A binder for the PTS IIA-like nitrogen-regulatory protein PtsN has to cover nonpolar surface while accommodating the charges around it. At this site, a target helix exposes leucines and alanines beside loops that offer more aliphatic side chains, and arginines and acidic residues border the patch. The binder is a 93-residue minibinder that meets this surface mainly through its first helix and its third and fourth strands.

Target sequence: MPTTGILSPSAIRLDDDSPSKKRALEHAAQLLAPDDVELSERIYERLLERERLGSTGLSGGVALPHARMPEIKQTRGAFLRLTTPIDFDSIDGRPVDLVFALLVPEEATEEHLKLLAELARMFNDPAMRNELRHAAKEQAYDLLTRHIAHDAA

Starting binder sequence: NKELLFKIEGEDEDGNTFRVMIILEGDTLRMSVVINGKEIDFPFGKANDREEVDGLIALLQEILDYLYEEFGEKVLPEKYYLKEIEKLRKKLQ

Backbone model:
């Protein structure tokens, strides 16, 4: 499945000023459903429900919030780089400044796990995290989509 | 040269199966996830890099939480897999 279709340039926000996990999830939901407030609110609720079951913070200042929704027919992604790292209850105790939110269709079990694993592996690379922390928007888009497309091929 | 560090597997009443393994190959930790015979197998990070080990543990917990929701407590008891994750965490510290 091509992964280049899960992230659009409009779903990337650098210099996001979210001061908390809830606000970051809310901003991610807005990016996942621009111009649809009702859907955005439902996405936020699903991301928050998943987060309550256990933190989606990984390590190295990265979080991968994610959820499944029956209203979604195609997988969607959103990326936030926060100006100030926030507490995300990550396993390594490090505050998070890189957030990639993933929203998948309800019935996409295997696709969901494959994509989650690929994203986690990409973000586990210190060079990738460093590049994303210093990237302009076009560079961030290229970094995120090139790695995803390459691994998927 | 490979060393198996972690393995959990299960099967439900309908014959659906899963298996999750963490394998040390040289200095690299690999994760293998098999669902109904379809395998996702990938290197994740270095066993001597604390940040990469923590990332692997976090991902492992996410995958097992997901499998718990899909297969249920009877097939994959939550207390059991959380305890096994903790054993792996201590082994890699």
């Amino acid at each position: 499945m091509p992964t280049t279709g899960i992230l659009s340039p409009s779903a990337i926000r650098l210099d996001d000023d979210s001061p908390s996990k809830k606000r970051a999830l809310e901003h991610a939901a807005q990016l996942l459903a621009p111009d649809d407030v009702e859907l955005s609110e439902r996405i936020y609720e699903r991301l928050l429900e998943r987060e309550r079951l256990g933190s989606t913070g990984l390590s190295g200042g990265v979080a991968l919030p994610h959820a499944r929704m029956p209203e979604i027919k195609q997988t969607r992604g959103a990326f936030l780089r926060l100006t100030t790292p926030i507490d995300f209850d990550s396993i390594d105790g490090r505050p998070v400044d890189l957030v990639f939110a993933l929203l998948v269709p309800e019935e996409a079990t295997e696709e969901h796990l494959k994509l989650l694993a690929e994203l986690a592996r990409m973000f586990n690379d210190p060079a990738m995290r460093n590049e994303l922390r210093h990237a302009a928007k076009e560079q961030a888009y290229d970094l995120l989509t090139r790695h995803i497309a390459h691994d998927a091929a | 040269n490979k060393e198996l560090l972690f393995k959990i597997e299960g099967e439900d009443e309908d014959g659906n199966t899963f298996r999750v393994m963490i394998i040390l190959e040289g200095d690299t930790l690999r994760m293998s996830v098999v669902i109904n015979g379809k395998e996702i197998d990938f290197p994740f990070g270095k066993a001597n890099d604390r940040e990469e080990v923590d990332g692997l543990i976090a991902l492992l917990q996410e995958i097992l939480d997901y499998l718990y929701e899909e297969f249920g407590e009877k097939v994959l008891p939550e207390k059991y897999y959380l305890k096994e994750i903790e054993k792996l965490r201590k082994k890699l510290q």

Nothing here is measured: the structures are modeled, and every effect on binding is a prediction drawn from them. Each design makes a substitution in the reference, the best binder up to that point, and is compared with it.

F42A, on strand 4, leaves predicted affinity about the same. The phenylalanine rests against target A117 and R121, whereas alanine only grazes R121. The ring apparently contributes less than its contacts suggest, and the starting binder remains the reference.

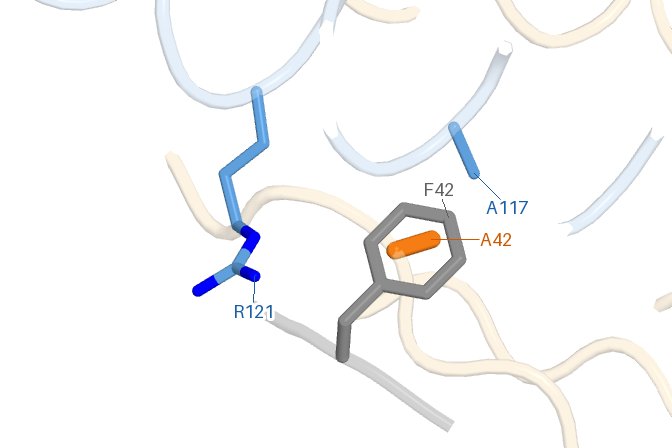
F42A beside target A117 and R121, with the old side chain in gray, the new one in orange and target residues in blue. The close-ups each come from a single predicted structure, whose polar contacts are dashed; the text counts only contacts that most of the models share.

With F42W at the same position, predicted affinity is lower. This design cannot be placed reliably on the target, so its contacts are unknown. Since alanine is tolerated, one possibility is that the indole is too large for the space by target A117 and R121.

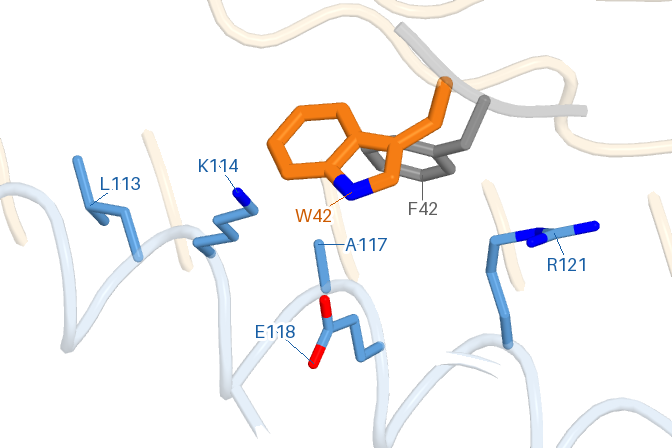
F42W with target K114, A117, E118 and R121.

D54S, in helix 1, gives lower predicted affinity. The aspartate lies against target loop residues I91 and D92, and the serine design has no dependable model to compare with it. Serine may be too short to maintain that contact.

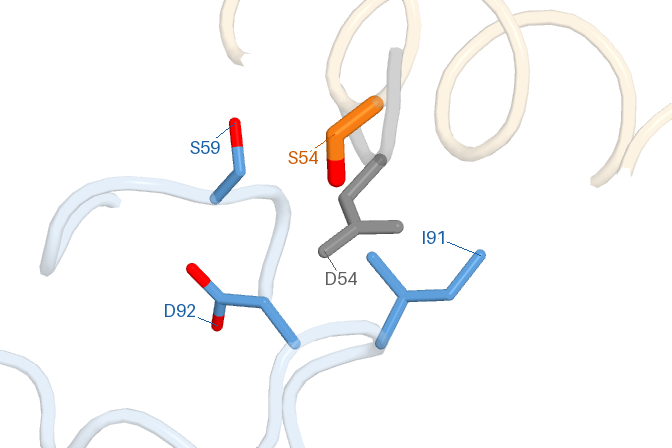
D54S near target S59, I91 and D92.

E51N, a turn earlier in the helix, also lowers predicted affinity. Binder E51 forms salt bridges with target R94 and R129 and a backbone hydrogen bond with S59, although it sits near the like charge of target D92. The new design's placement is uncertain, but a neutral asparagine cannot form those salt bridges, which plausibly accounts for the drop.

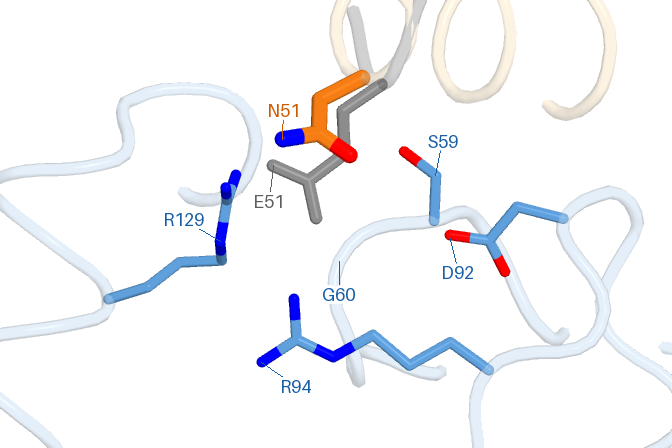
E51N, laid onto the earlier design's pose, with target S59, D92, R94 and R129.

For E69K, toward the other end of helix 1, predicted affinity is lower. The glutamate only brushes target L53 and R68, and no trustworthy binding mode emerges with lysine. Repulsion from R68 is conceivable, but such light contacts do not establish a cause.

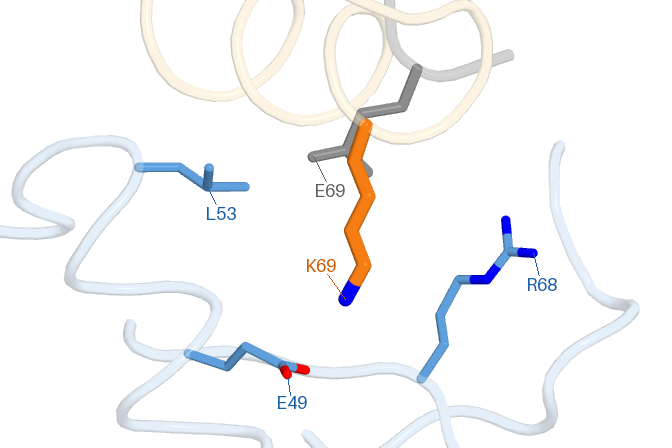
E69K alongside target E49, L53 and R68.

I40D, on strand 4, raises predicted affinity and becomes part of the reference. Isoleucine leans on target K114, while aspartate gives up that contact and sits near the like charge of target E118. Elsewhere, binder K38 gains packing against target E110, and binder E51 loses its contact with target G60. These changes do not readily explain the improvement.

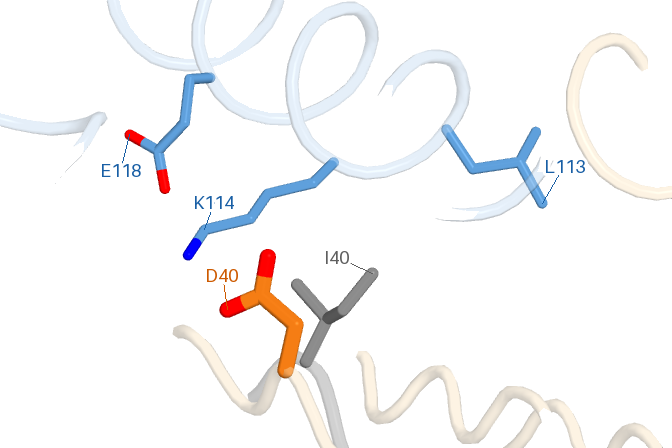
I40D with target L113, K114 and E118.

With E52S, in helix 1, predicted affinity is much higher, and the substitution is carried forward. Glutamate hardly reaches target N124 in the reference, but serine forms a hydrogen bond with it. A short hydroxyl side chain seems to suit this amide better than a long, flexible carboxylate.

Binder E51 also ceases to sit close to target D92, which may ease repulsion. The gain comes even though binder F44 loses its backbone hydrogen bond to N124 and binder K38 loses its packing against target E110.

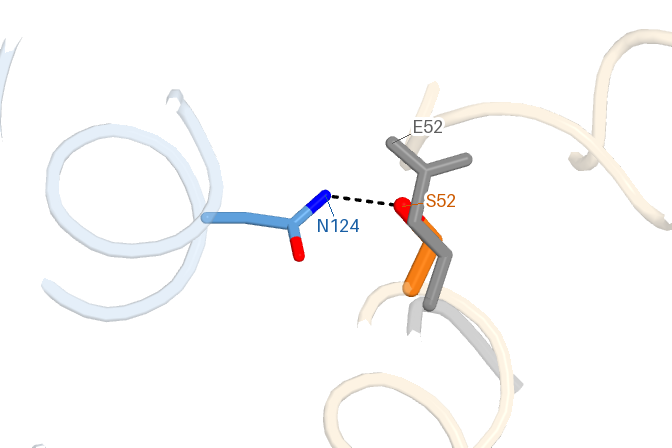
E52S next to target N124.

Y66T, further along helix 1, yields higher predicted affinity and sets a new reference. Tyrosine contacts target R68, T109 and L113 and hydrogen-bonds to the T109 backbone. Threonine instead sits against target H112 and L113, and the neighboring binder residue L67 now reaches L113 too. Removing the ring may let the two helices fit together more closely.

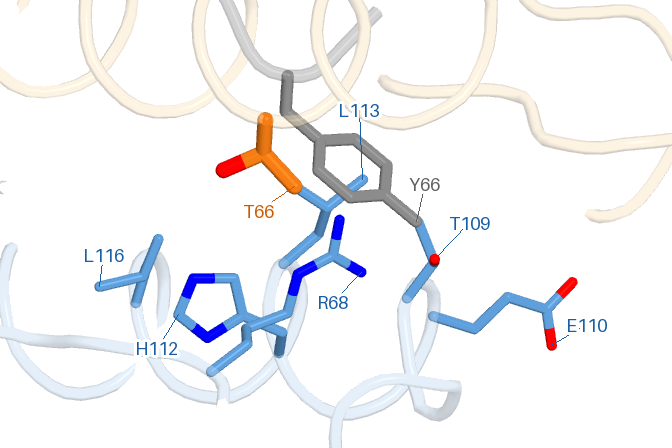
Y66T among target R68, T109, H112 and L113.

After F44L, on strand 4, predicted affinity is much lower. Phenylalanine spreads across target A120, R121 and N124, and leucine loses this packing, offering only a backbone hydrogen bond to N124. Binder S52 also loses its hydrogen bond to N124, and binder D54 parts from target I91. A new contact between binder D40 and target K114 evidently does not compensate. The flat ring probably both covers the target helix and holds nearby binder residues in position.

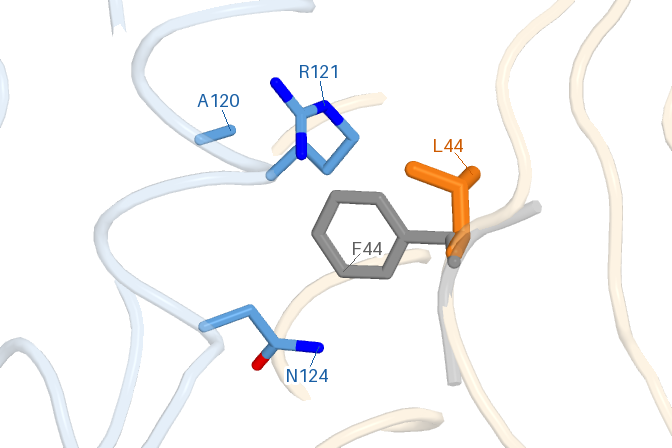
F44L with target A120, R121 and N124.

I35Y, on strand 3, brings higher predicted affinity and joins the reference. Tyrosine keeps the isoleucine's contacts with target E110 and L113 and extends to T109, so broader coverage is a likely reason. Meanwhile, target R68 exchanges a salt bridge with binder E70 for a backbone hydrogen bond with binder T66.

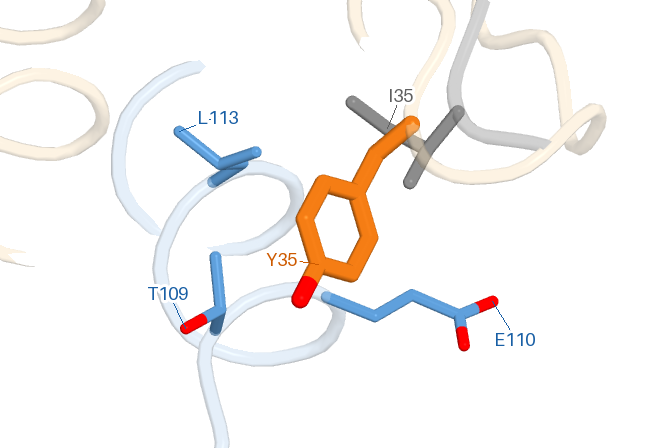
I35Y beside target T109, E110 and L113.

E62K reverses a charge in helix 1, with little change in predicted affinity. Glutamate makes a salt bridge with target R50, hydrogen-bonds to target H66 and touches T56. Lysine lies along target T56, L58 and H66 and hydrogen-bonds to the G57 backbone, while binder P43 gains a backbone hydrogen bond to target R121. The new interactions appear to offset the lost ones, and the reference keeps E62.

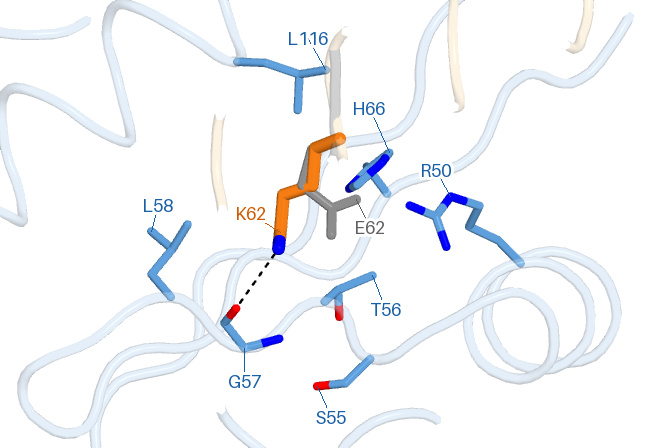
E62K among target R50, T56, G57, L58 and H66.

With T66D, predicted affinity holds roughly steady. Threonine's contacts with target R68, H112 and L113 give way to a salt bridge with target R50 and hydrogen bonds to target H66 and H112. Binder D65 and Y68 also reach target L53. However, binder E62 loses its bonds to R50 and H66, and binder Y35 leaves L113. The aspartate seems largely to take over the partners of E62, and it is not carried forward.

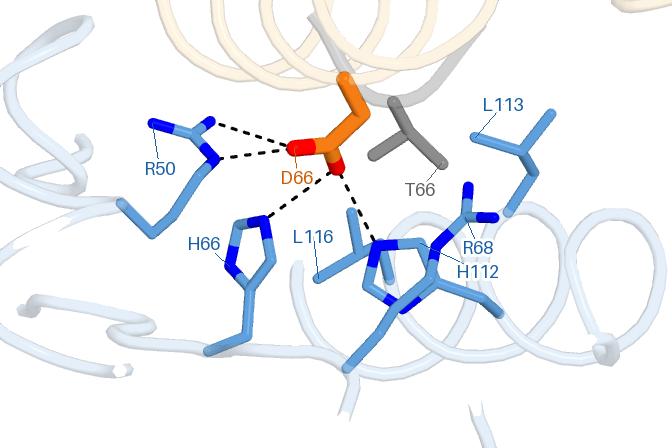
T66D with target R50, H66, R68, H112 and L113.

L67M, in helix 1, makes no appreciable difference to predicted affinity. Either side chain contacts target L113, which suggests that they do the same nonpolar job. Target R68 switches back from binder T66 to a salt bridge with binder E70, and the reference stays as it is.

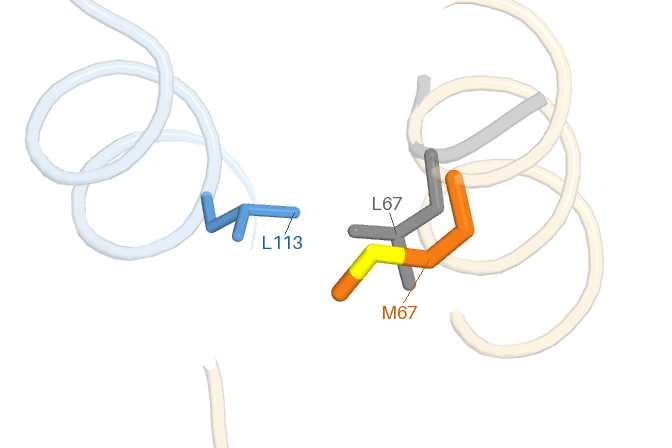
L67M next to target L113.

For K38T, on strand 4, predicted affinity is essentially unchanged. Threonine still touches target E110 but cannot form the lysine's salt bridge. That ion pair may be worth little, as is common where water competes for the charges. The reference retains K38.

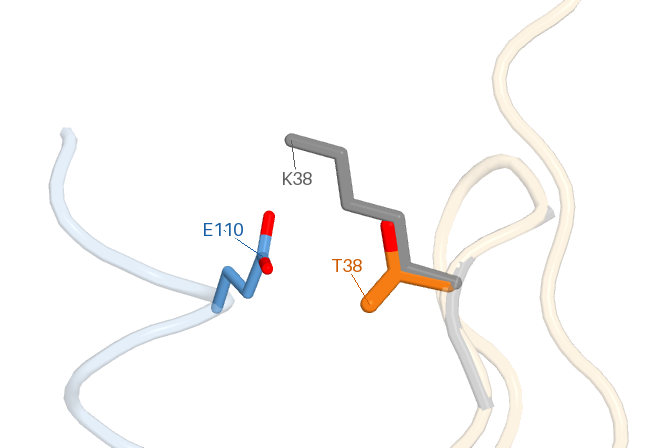
K38T next to target E110.

F44Y leaves predicted affinity level with the reference and is not adopted. Tyrosine preserves the packing against target A120, R121 and N124, adding a hydrogen bond to the A120 backbone and a backbone hydrogen bond with N124. Taken with the leucine design, this points to the aromatic ring as the important feature, with no clear benefit from the extra polar contacts.

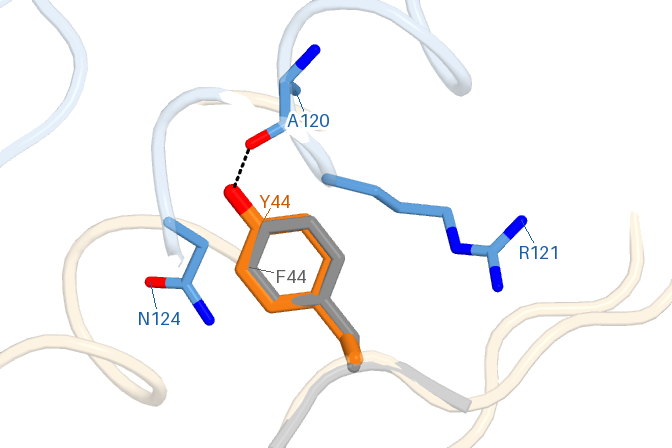
F44Y with target A120, R121 and N124.

With D54L, predicted affinity is about the same, so the aspartate stays. Leucine maintains contact with target I91 and D92 and removes the like-charge pairing with D92. Since serine fares worse, albeit in an earlier reference, reaching this loop may matter more than charge.

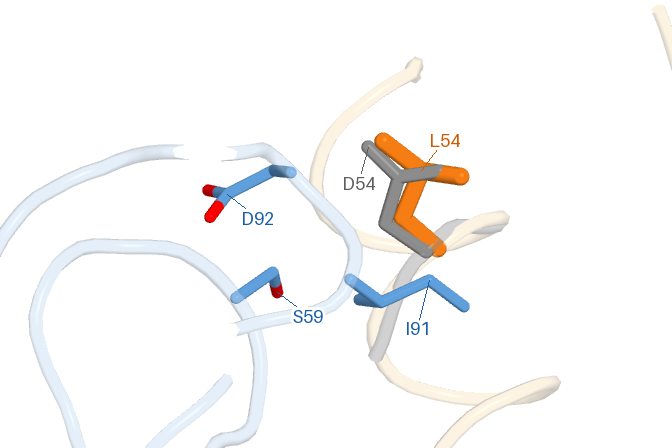
D54L near target S59, I91 and D92.

I63F, in helix 1, results in lower predicted affinity. Isoleucine touches target L113, while phenylalanine also reaches L116 and A117, but binder L67 loses its own contact with L113. The ring may crowd the seam between the helices even as it touches more of the target.

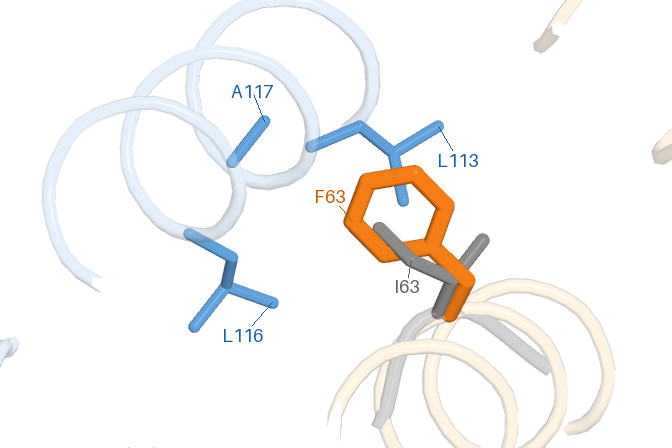
I63F beside target L113, L116 and A117.

The best design overall is I35Y/I40D/E52S/Y66T. Its predicted affinity is much higher than that of the starting binder, and its interface is modeled with confidence.

Final binder sequence: NKELLFKIEGEDEDGNTFRVMIILEGDTLRMSVVYNGKEDDFPFGKANDRESVDGLIALLQEILDTLYEEFGEKVLPEKYYLKEIEKLRKKLQ

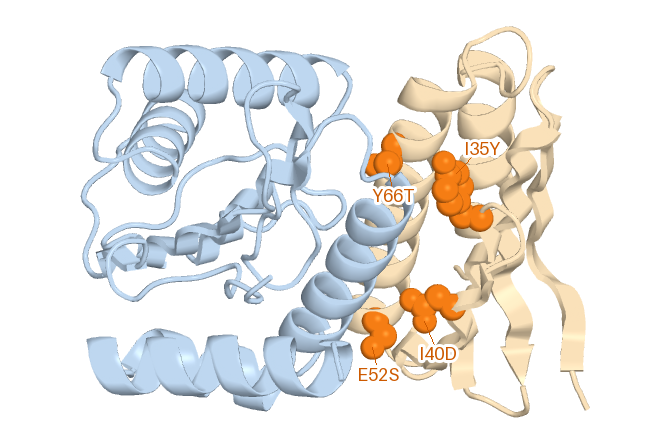
The whole final complex, with the target in pale blue, the binder in pale orange and the side chains that differ from the start as orange spheres.

Against this target, the predictions favor aromatic side chains on the binder's strands at either end of the exposed target helix: tyrosine at position 35 over target T109, E110 and L113, and phenylalanine or tyrosine at 44 over target A120, R121 and N124. On binder helix 1, they favor small residues at 52 and 66, with serine hydrogen-bonding to target N124 and threonine or aspartate beside target H112. Isoleucine at binder position 63 and leucine or methionine at 67 cover target L113.

Among the binder's charges, the predictions support E51 facing target R94 and R129, E69 near target R68 and, for unclear reasons, D40. Binder positions 38 and 62 are more permissive, 42 accepts alanine, and 54 takes aspartate or leucine. The choices to avoid are leucine at 44, larger rings at 42 or added aromatic bulk at 63, serine at 54, asparagine at 51 and lysine at 69.